Numbering runs straight along each chain as shown, which for the antibody means no gaps and no insertion letters. Here are the two sequences we work with.

Target, a glycoside hydrolase family 104 protein from Pseudomonadota, possibly one domain of it: MIEKLRAALADTNVRAFLHVIRAGEGTADDDGYRRQFGGELFTDFSRHPNRAITKTLGDKQLTSTAAGAYQFLGRTWSECQAALNLPDFSPASQDLAAVFLIARRKGLRACHSRPS
Starting binder, a nanobody of 125 residues: QVQLVESGGGLVQTGGSLRLSCAASGRTYILGSMGWFRQAPGKEREFVSSISLIDGDTFYANSVKGRFTISRDNAKNTVYLQMNSLKAEDTAVYYCAARVGFSSAAFEPSDYAYWGQGTQVTVSS

The two are predicted to dock like this:
Amino acid sequence: MIEKLRAALADTNVRAFLHVIRAGEGTADDDGYRRQFGGELFTDFSRHPNRAITKTLGDKQLTSTAAGAYQFLGRTWSECQAALNLPDFSPASQDLAAVFLIARRKGLRACHSRPS
Amino acid sequence: QVQLVESGGGLVQTGGSLRLSCAASGRTYILGSMGWFRQAPGKEREFVSSISLIDGDTFYANSVKGRFTISRDNAKNTVYLQMNSLKAEDTAVYYCAARVGFSSAAFEPSDYAYWGQGTQVTVSS
Repeated sequence: MIEKLRAALADTNVRAFLHVIRAGEGTADDDGYRRQFGGELFTDFSRHPNRAITKTLGDKQLTSTAAGAYQFLGRTWSECQAALNLPDFSPASQDLAAVFLIARRKGLRACHSRPS
Repeated sequence: QVQLVESGGGLVQTGGSLRLSCAASGRTYILGSMGWFRQAPGKEREFVSSISLIDGDTFYANSVKGRFTISRDNAKNTVYLQMNSLKAEDTAVYYCAARVGFSSAAFEPSDYAYWGQGTQVTVSS
């Protein structure tokens, strides 16, 4: 099951789309997998930082837990991690979660069944 | 290629309600989030609300919090803006916008790649 998502990551069209998403999130650079909401970097790939960060824009405050190359919210990451049994928040795990979410959007088969 | 088409604008009395719709067509699976902006005459286009098509996370401009609700129907590739307790200051052309990025934390027009034609909302006393 996760093996099909790994195979999808080898597809040039999938990789190109992931890059477009990262460009849209401002995470296409080398540090993009370590970026939190507001731009601050984290260093520990063992888990999603799950840190609520407040950014001030003029007289407004905006708060988010978004982190990584695809700006996963803590709750979104937890769903992906549980569904895919991801061991960490490494770049490889982030890419798998992103492909999982894309497959769900396109109607591509995701980790719904575990065929052998 | 993505096209966005707004509907639901019109004339309404102060205190009334309107529901705007934005239907996306074309390569809609590339869209990660959508939002609403508005532009009153002589003013710049300003952020109203946004929603992630991935996880449903939302943001609202302070001026509309508690009165407007953004929602999505991913099966229909449509986003809605329920506008309640409308005020004269809500009068504007409302634009639907969409972006590839997954996060709804996108508050500037330049964050959005795709735009609708706009729908007029007029609030009268």

Please hear every statement about binding today as a forecast: the structures are modelled, the outcomes are computed from them, and nothing has been measured.

Now the site. On the target, helices supply an apolar patch, with Phe17, Val20, Ile21, Ala98, Leu101 and Ile102, and Tyr70 joins it from a loop. Nearby sit one acid, Glu25, and a basic stretch, Arg104, Arg105 and Lys106. On the other side, strand residues Leu57, Lys60, Leu62 and Ser64 run close to loop residue Phe37.

The binder meets this with all three of its loops. In CDR3, Phe102 sits against Ile21, Tyr70, Ala98 and Leu101, Val100 covers Val20 and Ile21, Ala105 touches Phe37, and Phe107 rests on Leu57 and Leu62. CDR1 lies over Phe17 and the basic stretch. CDR2 reaches Leu62, Leu73, Arg75, Thr76, Leu101 and Arg105. This is the working design, and each mutant is compared with whatever holds that title at the time.

The first mutant carries four mutations: Tyr29 to Phe and Leu31 to Ile in CDR1, Gly101 to Ser and Phe102 to Leu in CDR3. When they are applied together, predicted contact with the target should weaken, and by a large margin. Before, Tyr29 lies on the target's Lys106, Leu31 gives a backbone hydrogen bond to Arg105, and Phe102 fills the apolar patch. Afterwards the model finds no placement it trusts, so we have no new contacts to read. Losing the aromatic ring at 102 may matter, but four changes at once can't be separated. The starting binder remains the working design.

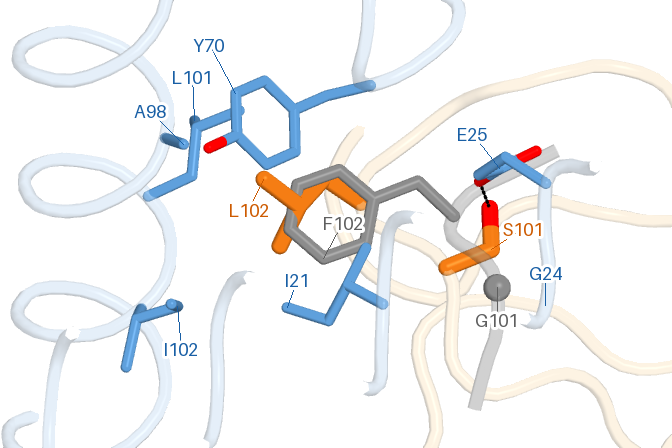
Phe102 to Leu and Gly101 to Ser, with the old side chains in gray, the new ones in orange and target residues including Ile21, Glu25, Tyr70 and Leu101 in blue. Throughout, dashed lines are the polar contacts of just the one model drawn; the text counts only contacts that most of the models share.

Next, Leu31 to Phe in CDR1 and Leu53 to Phe in CDR2. Swapped into the working design, this pair is predicted to impair binding. Leu53 originally lies against the target's Arg105, and the backbone of residue 31 hydrogen-bonds to that same arginine. With two phenylalanines the model can't settle on a reliable arrangement. Perhaps two bulkier side chains crowd the region around Arg105, though that is a guess from size alone. We keep the working design as it is.

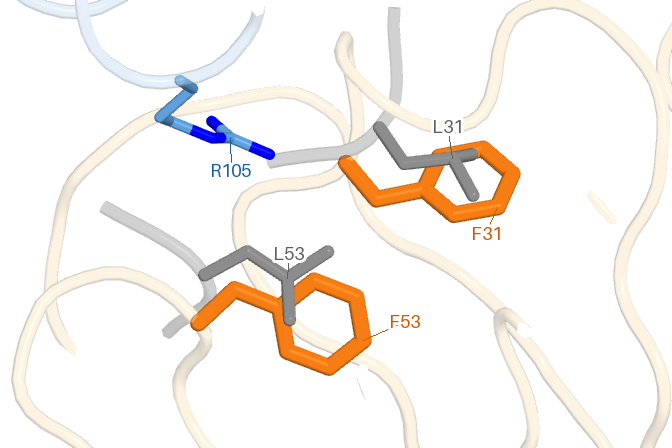
Leu31 to Phe and Leu53 to Phe, drawn with the target's Arg105.

Now a single mutation in CDR1, Tyr29 to Ser. Per the model, it probably lowers affinity for the target. Tyr29 starts out resting on the target's Lys106, and the serine mutant has no dependable pose to compare. A likely reason, in this background, is that the small serine covers less of the lysine than the tyrosine ring does. The mutation is not carried forward.

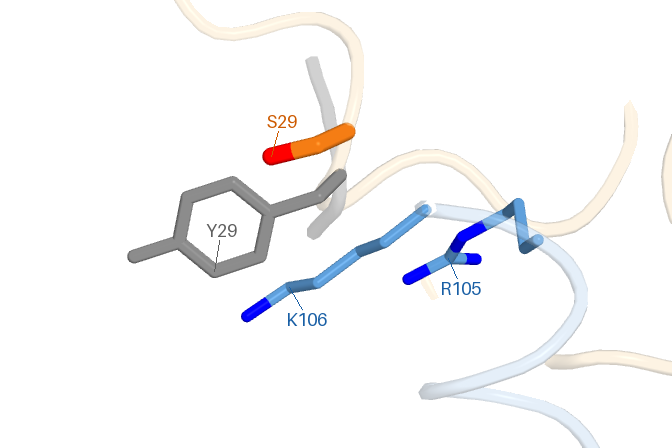
Tyr29 to Ser, drawn with the target's Arg105 and Lys106.

Here we combine Ile30 to Asp in CDR1 with Phe102 to Met in CDR3. The predicted binding outcome, with the working design as the point of comparison, is a heavy loss. Ile30 sits on the target's Phe17, and Phe102 on the apolar patch, with its backbone bonded to Glu25. The mutant gives no trustworthy pose. I would infer that a charged aspartate is poorly suited to an aromatic neighbour like Phe17, but the methionine may contribute just as much. The working design is unchanged.

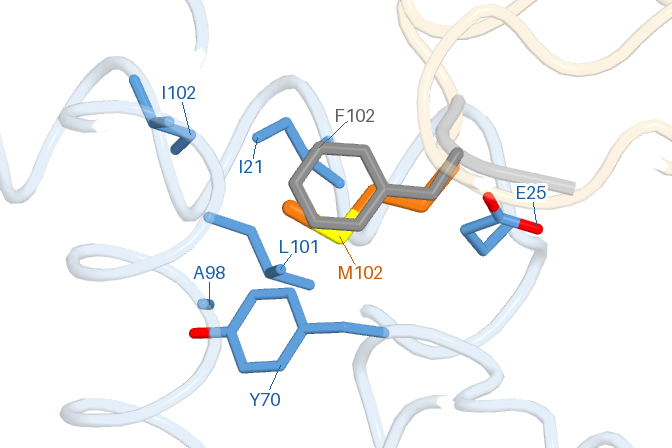
Phe102 to Met, drawn with the target's Ile21, Glu25, Tyr70, Ala98, Leu101 and Ile102.

Back to a single mutation, Val100 to Ala in CDR3. When it is applied, contact with the target should weaken, according to the prediction. The valine lies against Val20 and Ile21 on the target's helix; for the alanine, the model offers no firm position. Alanine is smaller, so it probably leaves part of that apolar surface uncovered. Valine stays.

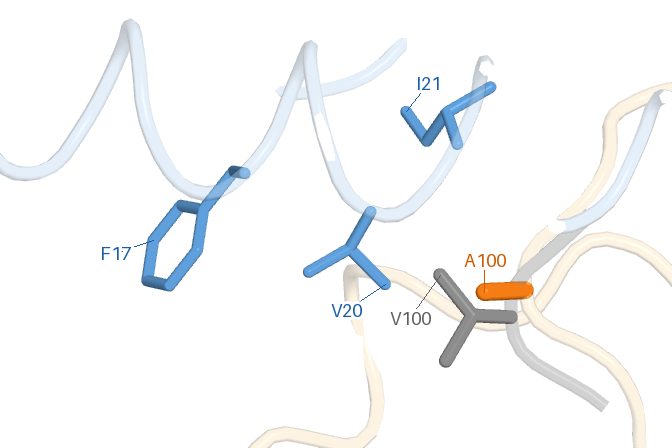
Val100 to Ala, drawn with the target's Phe17, Val20 and Ile21.

The next mutant pairs Tyr29 to Ser with Val100 to Ser. Swapped into the working design, the two together are predicted to impair binding. The contacts at stake are Tyr29 on Lys106 and Val100 on Val20 and Ile21, and again no confident arrangement emerges. At 100, a small polar side chain is plausibly a poor partner for two aliphatic ones. The pair can't tell us how the loss is shared, and neither mutation is kept.

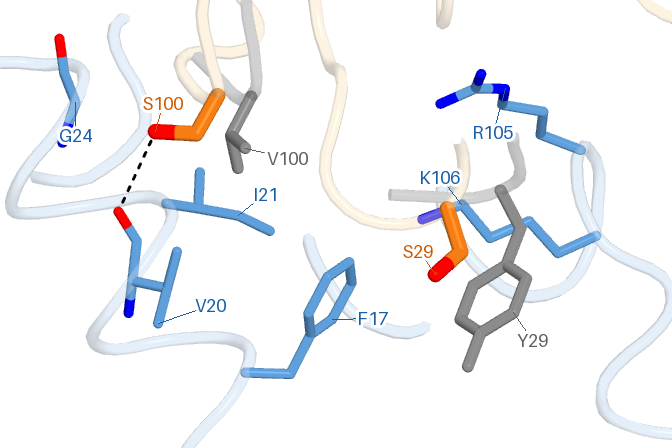
Val100 to Ser and Tyr29 to Ser, drawn with target residues including Val20, Ile21, Arg105 and Lys106.

Four mutations now: Tyr29 to Phe, Val100 to Ser, Phe102 to Trp and Ala105 to Leu. Per the model, the set probably lowers affinity for the target. This time there is a pose to inspect. Phe29 leaves Lys106 for Phe17. Ser100 hydrogen-bonds to the backbone of Val20 but no longer touches Ile21. Trp102 keeps the old contacts and adds Ile102, and Leu105 still meets Phe37. On paper much of the interface survives, so the contacts don't really explain the loss. The working design carries on without these changes.

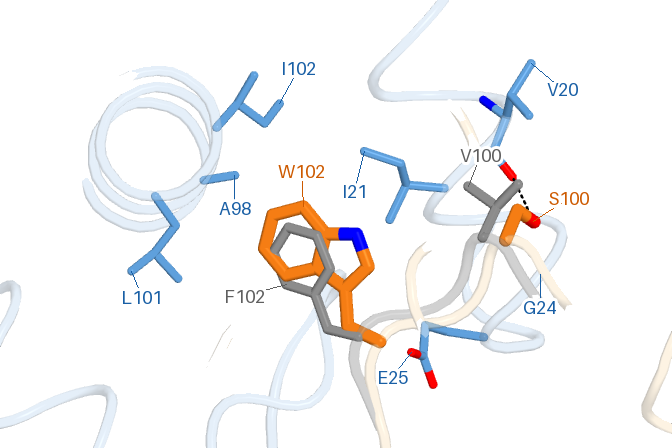
Phe102 to Trp and Val100 to Ser, drawn with target residues including Val20, Ile21, Glu25, Leu101 and Ile102.

Now Phe102 to Leu, entirely on its own. The predicted outcome, measured against the working design, is a large loss. Phe102 touches Ile21, Tyr70, Ala98 and Leu101, while its backbone bonds to Glu25. With leucine the model no longer commits to a pose. Leucine is just as greasy but has no ring, so the inference is that this patch wants a flat aromatic, not merely something apolar. Phenylalanine stays at 102.

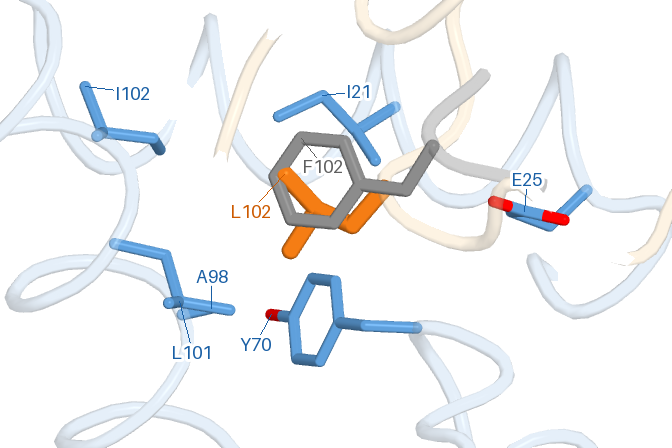
Phe102 to Leu, drawn with the target's Ile21, Glu25, Tyr70, Ala98, Leu101 and Ile102.

Two CDR2 mutations follow, Asp55 to Ser and Phe59 to Ile. When they are applied, the predicted contact strength should persist essentially unchanged. The contacts themselves do change. Asp55 gives up its place on Leu73 and its hydrogen bonds to Arg75 and Thr76, leaving Ser55 only marginally near Thr76 and Arg104. Ile59 finds no stable partner. The whole binder shifts: CDR1 loses its contacts with Phe17, Arg105 and Lys106, while Glu46 gains a salt bridge with Lys60, Asp57 a hydrogen bond to Thr76, and Ser103 a contact with Gln71. Presumably the gains offset the losses. With no advantage, the pair is not adopted.

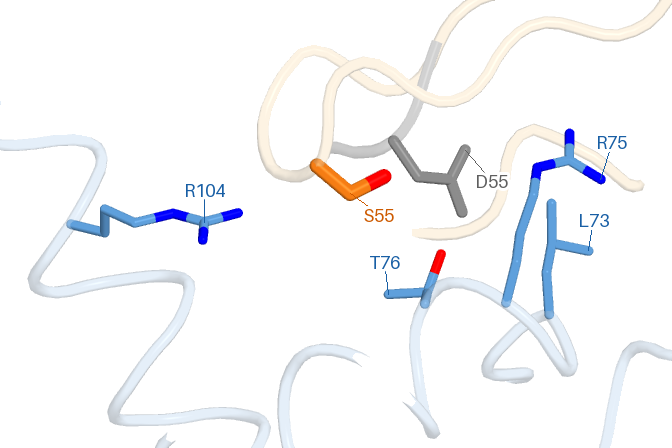
Asp55 to Ser, drawn with the target's Leu73, Arg75, Thr76 and Arg104.

In CDR3 we try Phe107 to Met. Swapped into the working design, it is predicted to impair binding. Phe107 lies on the target's Leu57 and Leu62, and the methionine mutant has no pose we can rely on. Methionine is apolar but flexible and not aromatic, which may make it a weaker cover for those leucines. Phe107 remains.

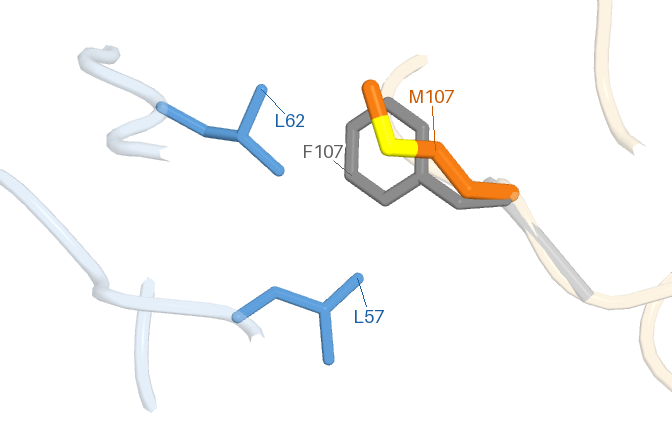
Phe107 to Met, with the variant laid onto the earlier design's pose beside the target's Leu57 and Leu62.

A broader mutant: Thr28 to Arg, Phe59 to Trp, Ser103 to Asn and Phe107 to Glu. Per the model, this combination probably lowers affinity for the target, and lowers it a great deal. It touches the backbone bond from residue 28 to Arg105, Phe59 on Leu62, the backbone bond from residue 103 to Glu25, and Phe107 on the two leucines. None can be traced afterwards, for want of a credible pose. One suspect is the glutamate, which would put a charge against Leu57 and Leu62, but nothing here isolates it. All four mutations are dropped.

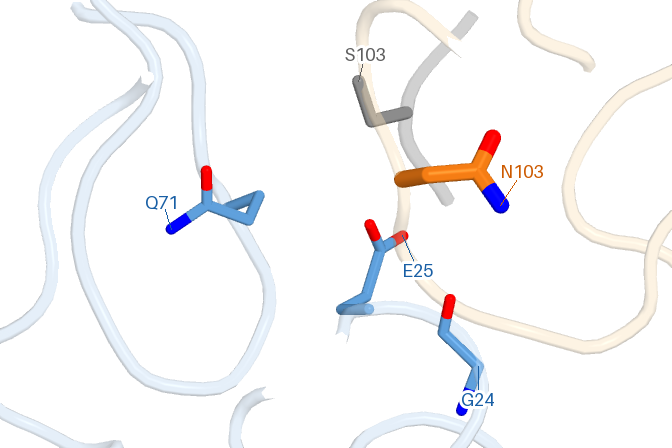
Ser103 to Asn, with the variant laid onto the earlier design's pose beside the target's Gly24, Glu25 and Gln71.

Next, a very small mutation, Ala105 to Gly. The predicted result, set beside the working design, is a severe loss. Ala105 touches the target's Phe37 through its single methyl group, and the model can't place the glycine mutant with confidence. Glycine has no side chain to offer Phe37, which probably contributes. Alanine stays for now.

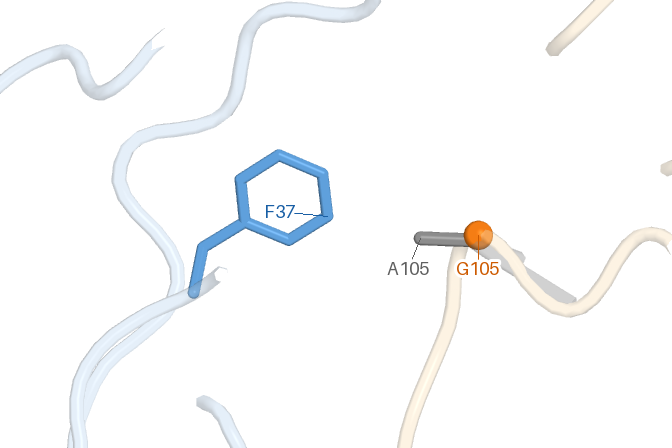
Ala105 to Gly, with the variant laid onto the earlier design's pose beside the target's Phe37.

Then Tyr29 to Phe, Val100 to Met, Phe102 to Leu and Phe107 to Leu, all together. When these are applied, contact with the target should weaken sharply, the model says. The starting contacts are the familiar ones: Lys106 for Tyr29, Val20 and Ile21 for Val100, the apolar patch for Phe102, Leu57 and Leu62 for Phe107. No settled pose replaces them. Two aromatic rings leave CDR3 at once, and Phe102 to Leu is already costly alone, so that is a reasonable partial explanation. The working design is still the starting binder.

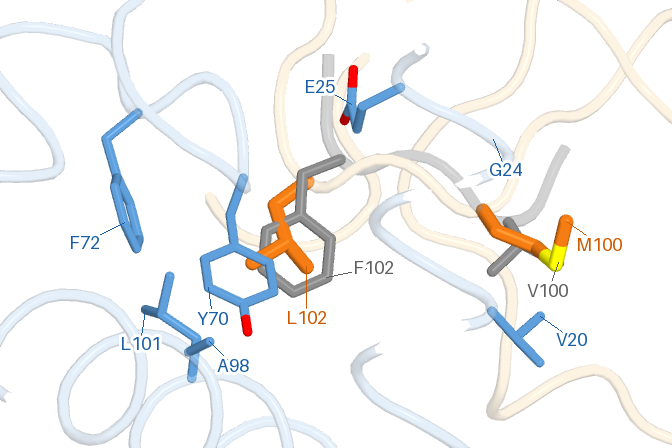
Phe102 to Leu and Val100 to Met, drawn with target residues including Val20, Glu25, Tyr70, Ala98 and Leu101.

Position 105 again, now Ala105 to Phe. Swapped into the working design, this single mutation is predicted to boost binding. Phe105 keeps the contact with Phe37 and adds Ser64, and Ser103 gains a side-chain hydrogen bond to Glu25. In exchange, Asp55 loses its bond to Thr76 and Arg99 its salt bridge with Glu25. The likely reason is that a large aromatic side chain covers more of the surface around Phe37 than a methyl can. This mutant becomes the working design.

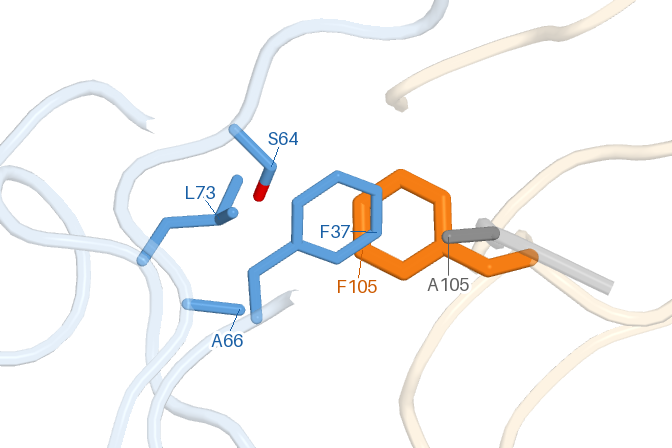
Ala105 to Phe, drawn with the target's Phe37, Ser64, Ala66 and Leu73.

On that new background we make two mutations, Tyr29 to Ser and Gly101 to Ala. Per the model, the pair probably boosts affinity for the target, and by a wide margin. In the current pose Tyr29 touches both Arg105 and Lys106; Ser29 keeps only Lys106. Gly101 was barely in reach of Ile21 and Glu25, whereas Ala101 now sits against Gly24 and Glu25. The extra methyl may help fill that spot, but the credit can't be divided. Notice that serine at 29 was predicted to hurt by itself in the starting binder. Both mutations are kept.

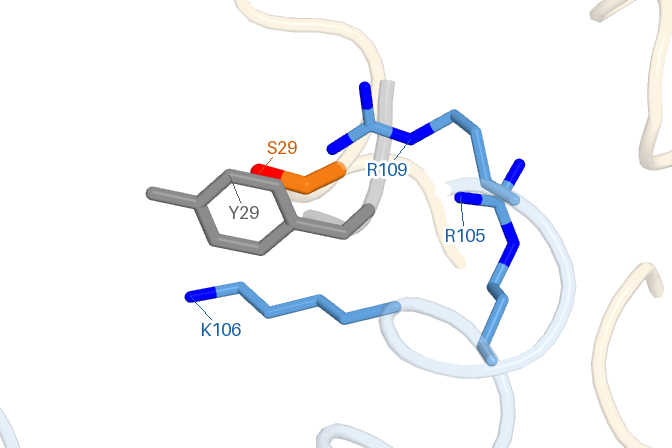
Tyr29 to Ser, drawn with the target's Arg105, Lys106 and Arg109.

Now Thr28 to Ile in CDR1 with Leu53 to Lys in CDR2. The predicted outcome relative to the working design is a large loss. Residue 28 gives up its backbone hydrogen bond to Arg105 and is left only loosely near Arg105 and Arg109. Lys53 still lies along Arg105, as Leu53 did, but it now brings a positive charge to a positive charge. That repulsion is a sensible inference, though the lost bond may count too. Neither mutation goes forward.

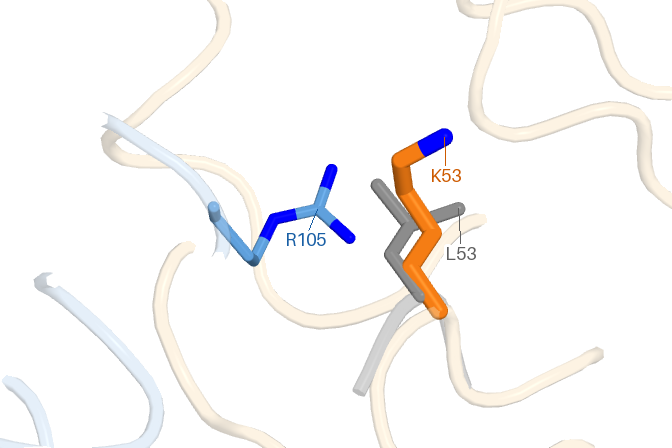
Leu53 to Lys, drawn with the target's Arg105.

Two tyrosines next, Val100 to Tyr and Ser103 to Tyr. When they are applied, contact with the target should weaken markedly, by the model's estimate. Tyr100 holds on to Phe17 and Val20 but loses Ile21. Tyr103 keeps its backbone bond to Glu25, trades the side-chain bond there for one to Ser64, and reaches Ala66 and Leu73. Asp55 regains Thr76 but leaves Leu73. Bulk at these two positions perhaps costs more than the new contacts return, yet the contact list alone doesn't show why the loss is so large. The working design stands.

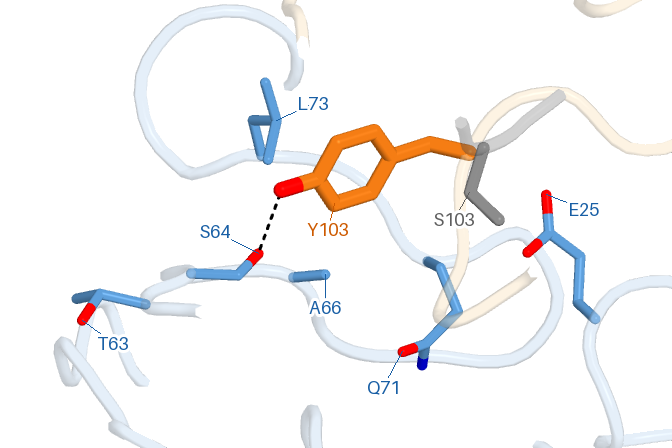
Ser103 to Tyr, drawn with target residues including Glu25, Ser64, Ala66, Gln71 and Leu73.

This mutant has four mutations: Ile30 to Leu, Leu53 to Met, Phe59 to Ile and Ser103 to Thr. Swapped into the working design, they are predicted to boost binding. Leu30 stays on Phe17 and Ile59 stays on Leu62. Met53 has only a slight contact left with Arg105. Thr103 keeps both hydrogen bonds to Glu25 and also lies against it, and its additional methyl group may account for that. The four can't be ranked among themselves. All of them are adopted.

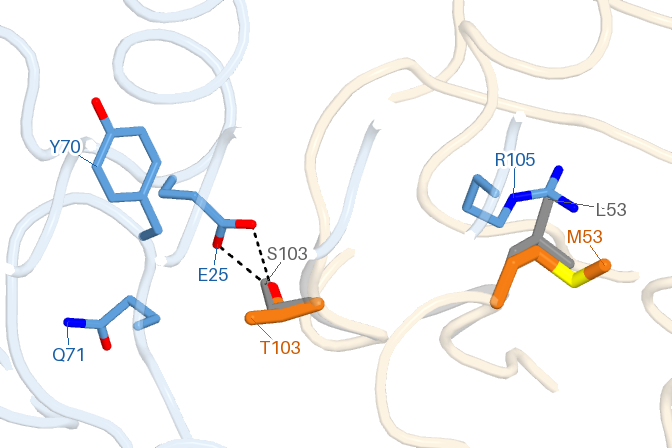
Ser103 to Thr and Leu53 to Met, drawn with the target's Glu25, Tyr70, Gln71 and Arg105.

That mutant is the best design overall, predicted to be far better than the starting binder, with a confidently modelled interface. It differs from the start at seven positions: 29, 30, 53, 59, 101, 103 and 105.

Final binder: QVQLVESGGGLVQTGGSLRLSCAASGRTSLLGSMGWFRQAPGKEREFVSSISMIDGDTIYANSVKGRFTISRDNAKNTVYLQMNSLKAEDTAVYYCAARVAFTSFAFEPSDYAYWGQGTQVTVSS

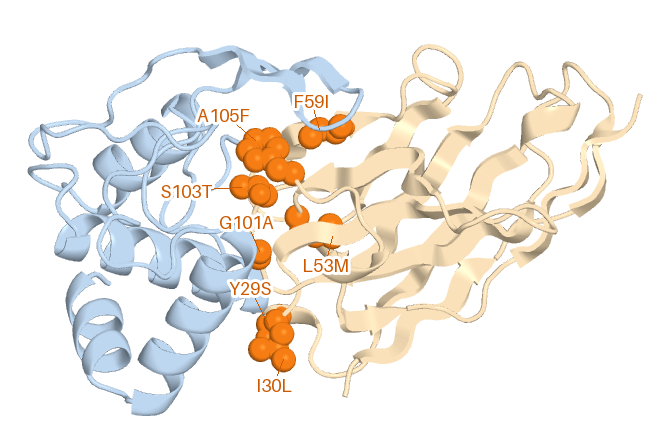
The whole final complex, with the target in pale blue, the binder in pale orange and the side chains that differ from the start as orange spheres.

So what does this target want from a binder? The predictions favor a CDR3 that does most of the apolar work. Keep phenylalanine at 102, on Ile21 and Tyr70: leucine alone is costly, and the mutants containing methionine or tryptophan lose too. Keep valine at 100, since alanine alone is worse and every set with serine, methionine or tyrosine there also loses. Keep phenylalanine at 107 for Leu57 and Leu62. At 105, facing Phe37, the single mutations favor a large aromatic over alanine, and alanine over glycine.

Around Glu25, a small side chain that can hydrogen-bond suits position 103, with threonine doing well in company, and alanine at 101 looks promising on the same terms. In CDR1 and CDR2, an aliphatic residue at 30 suits Phe17, while isoleucine at 59 is tolerated against Leu62. Serine at 29 depends on its background, so don't treat it as a general rule.

As for what to avoid, the predictions caution against trimming the CDR3 side chains that cover apolar surface, and they give reason to be wary of a positive charge at 53 beside Arg105, or a negative one at 30 or 107 against apolar neighbours. Those charge warnings come from combined mutants, so test them singly before you lean on them.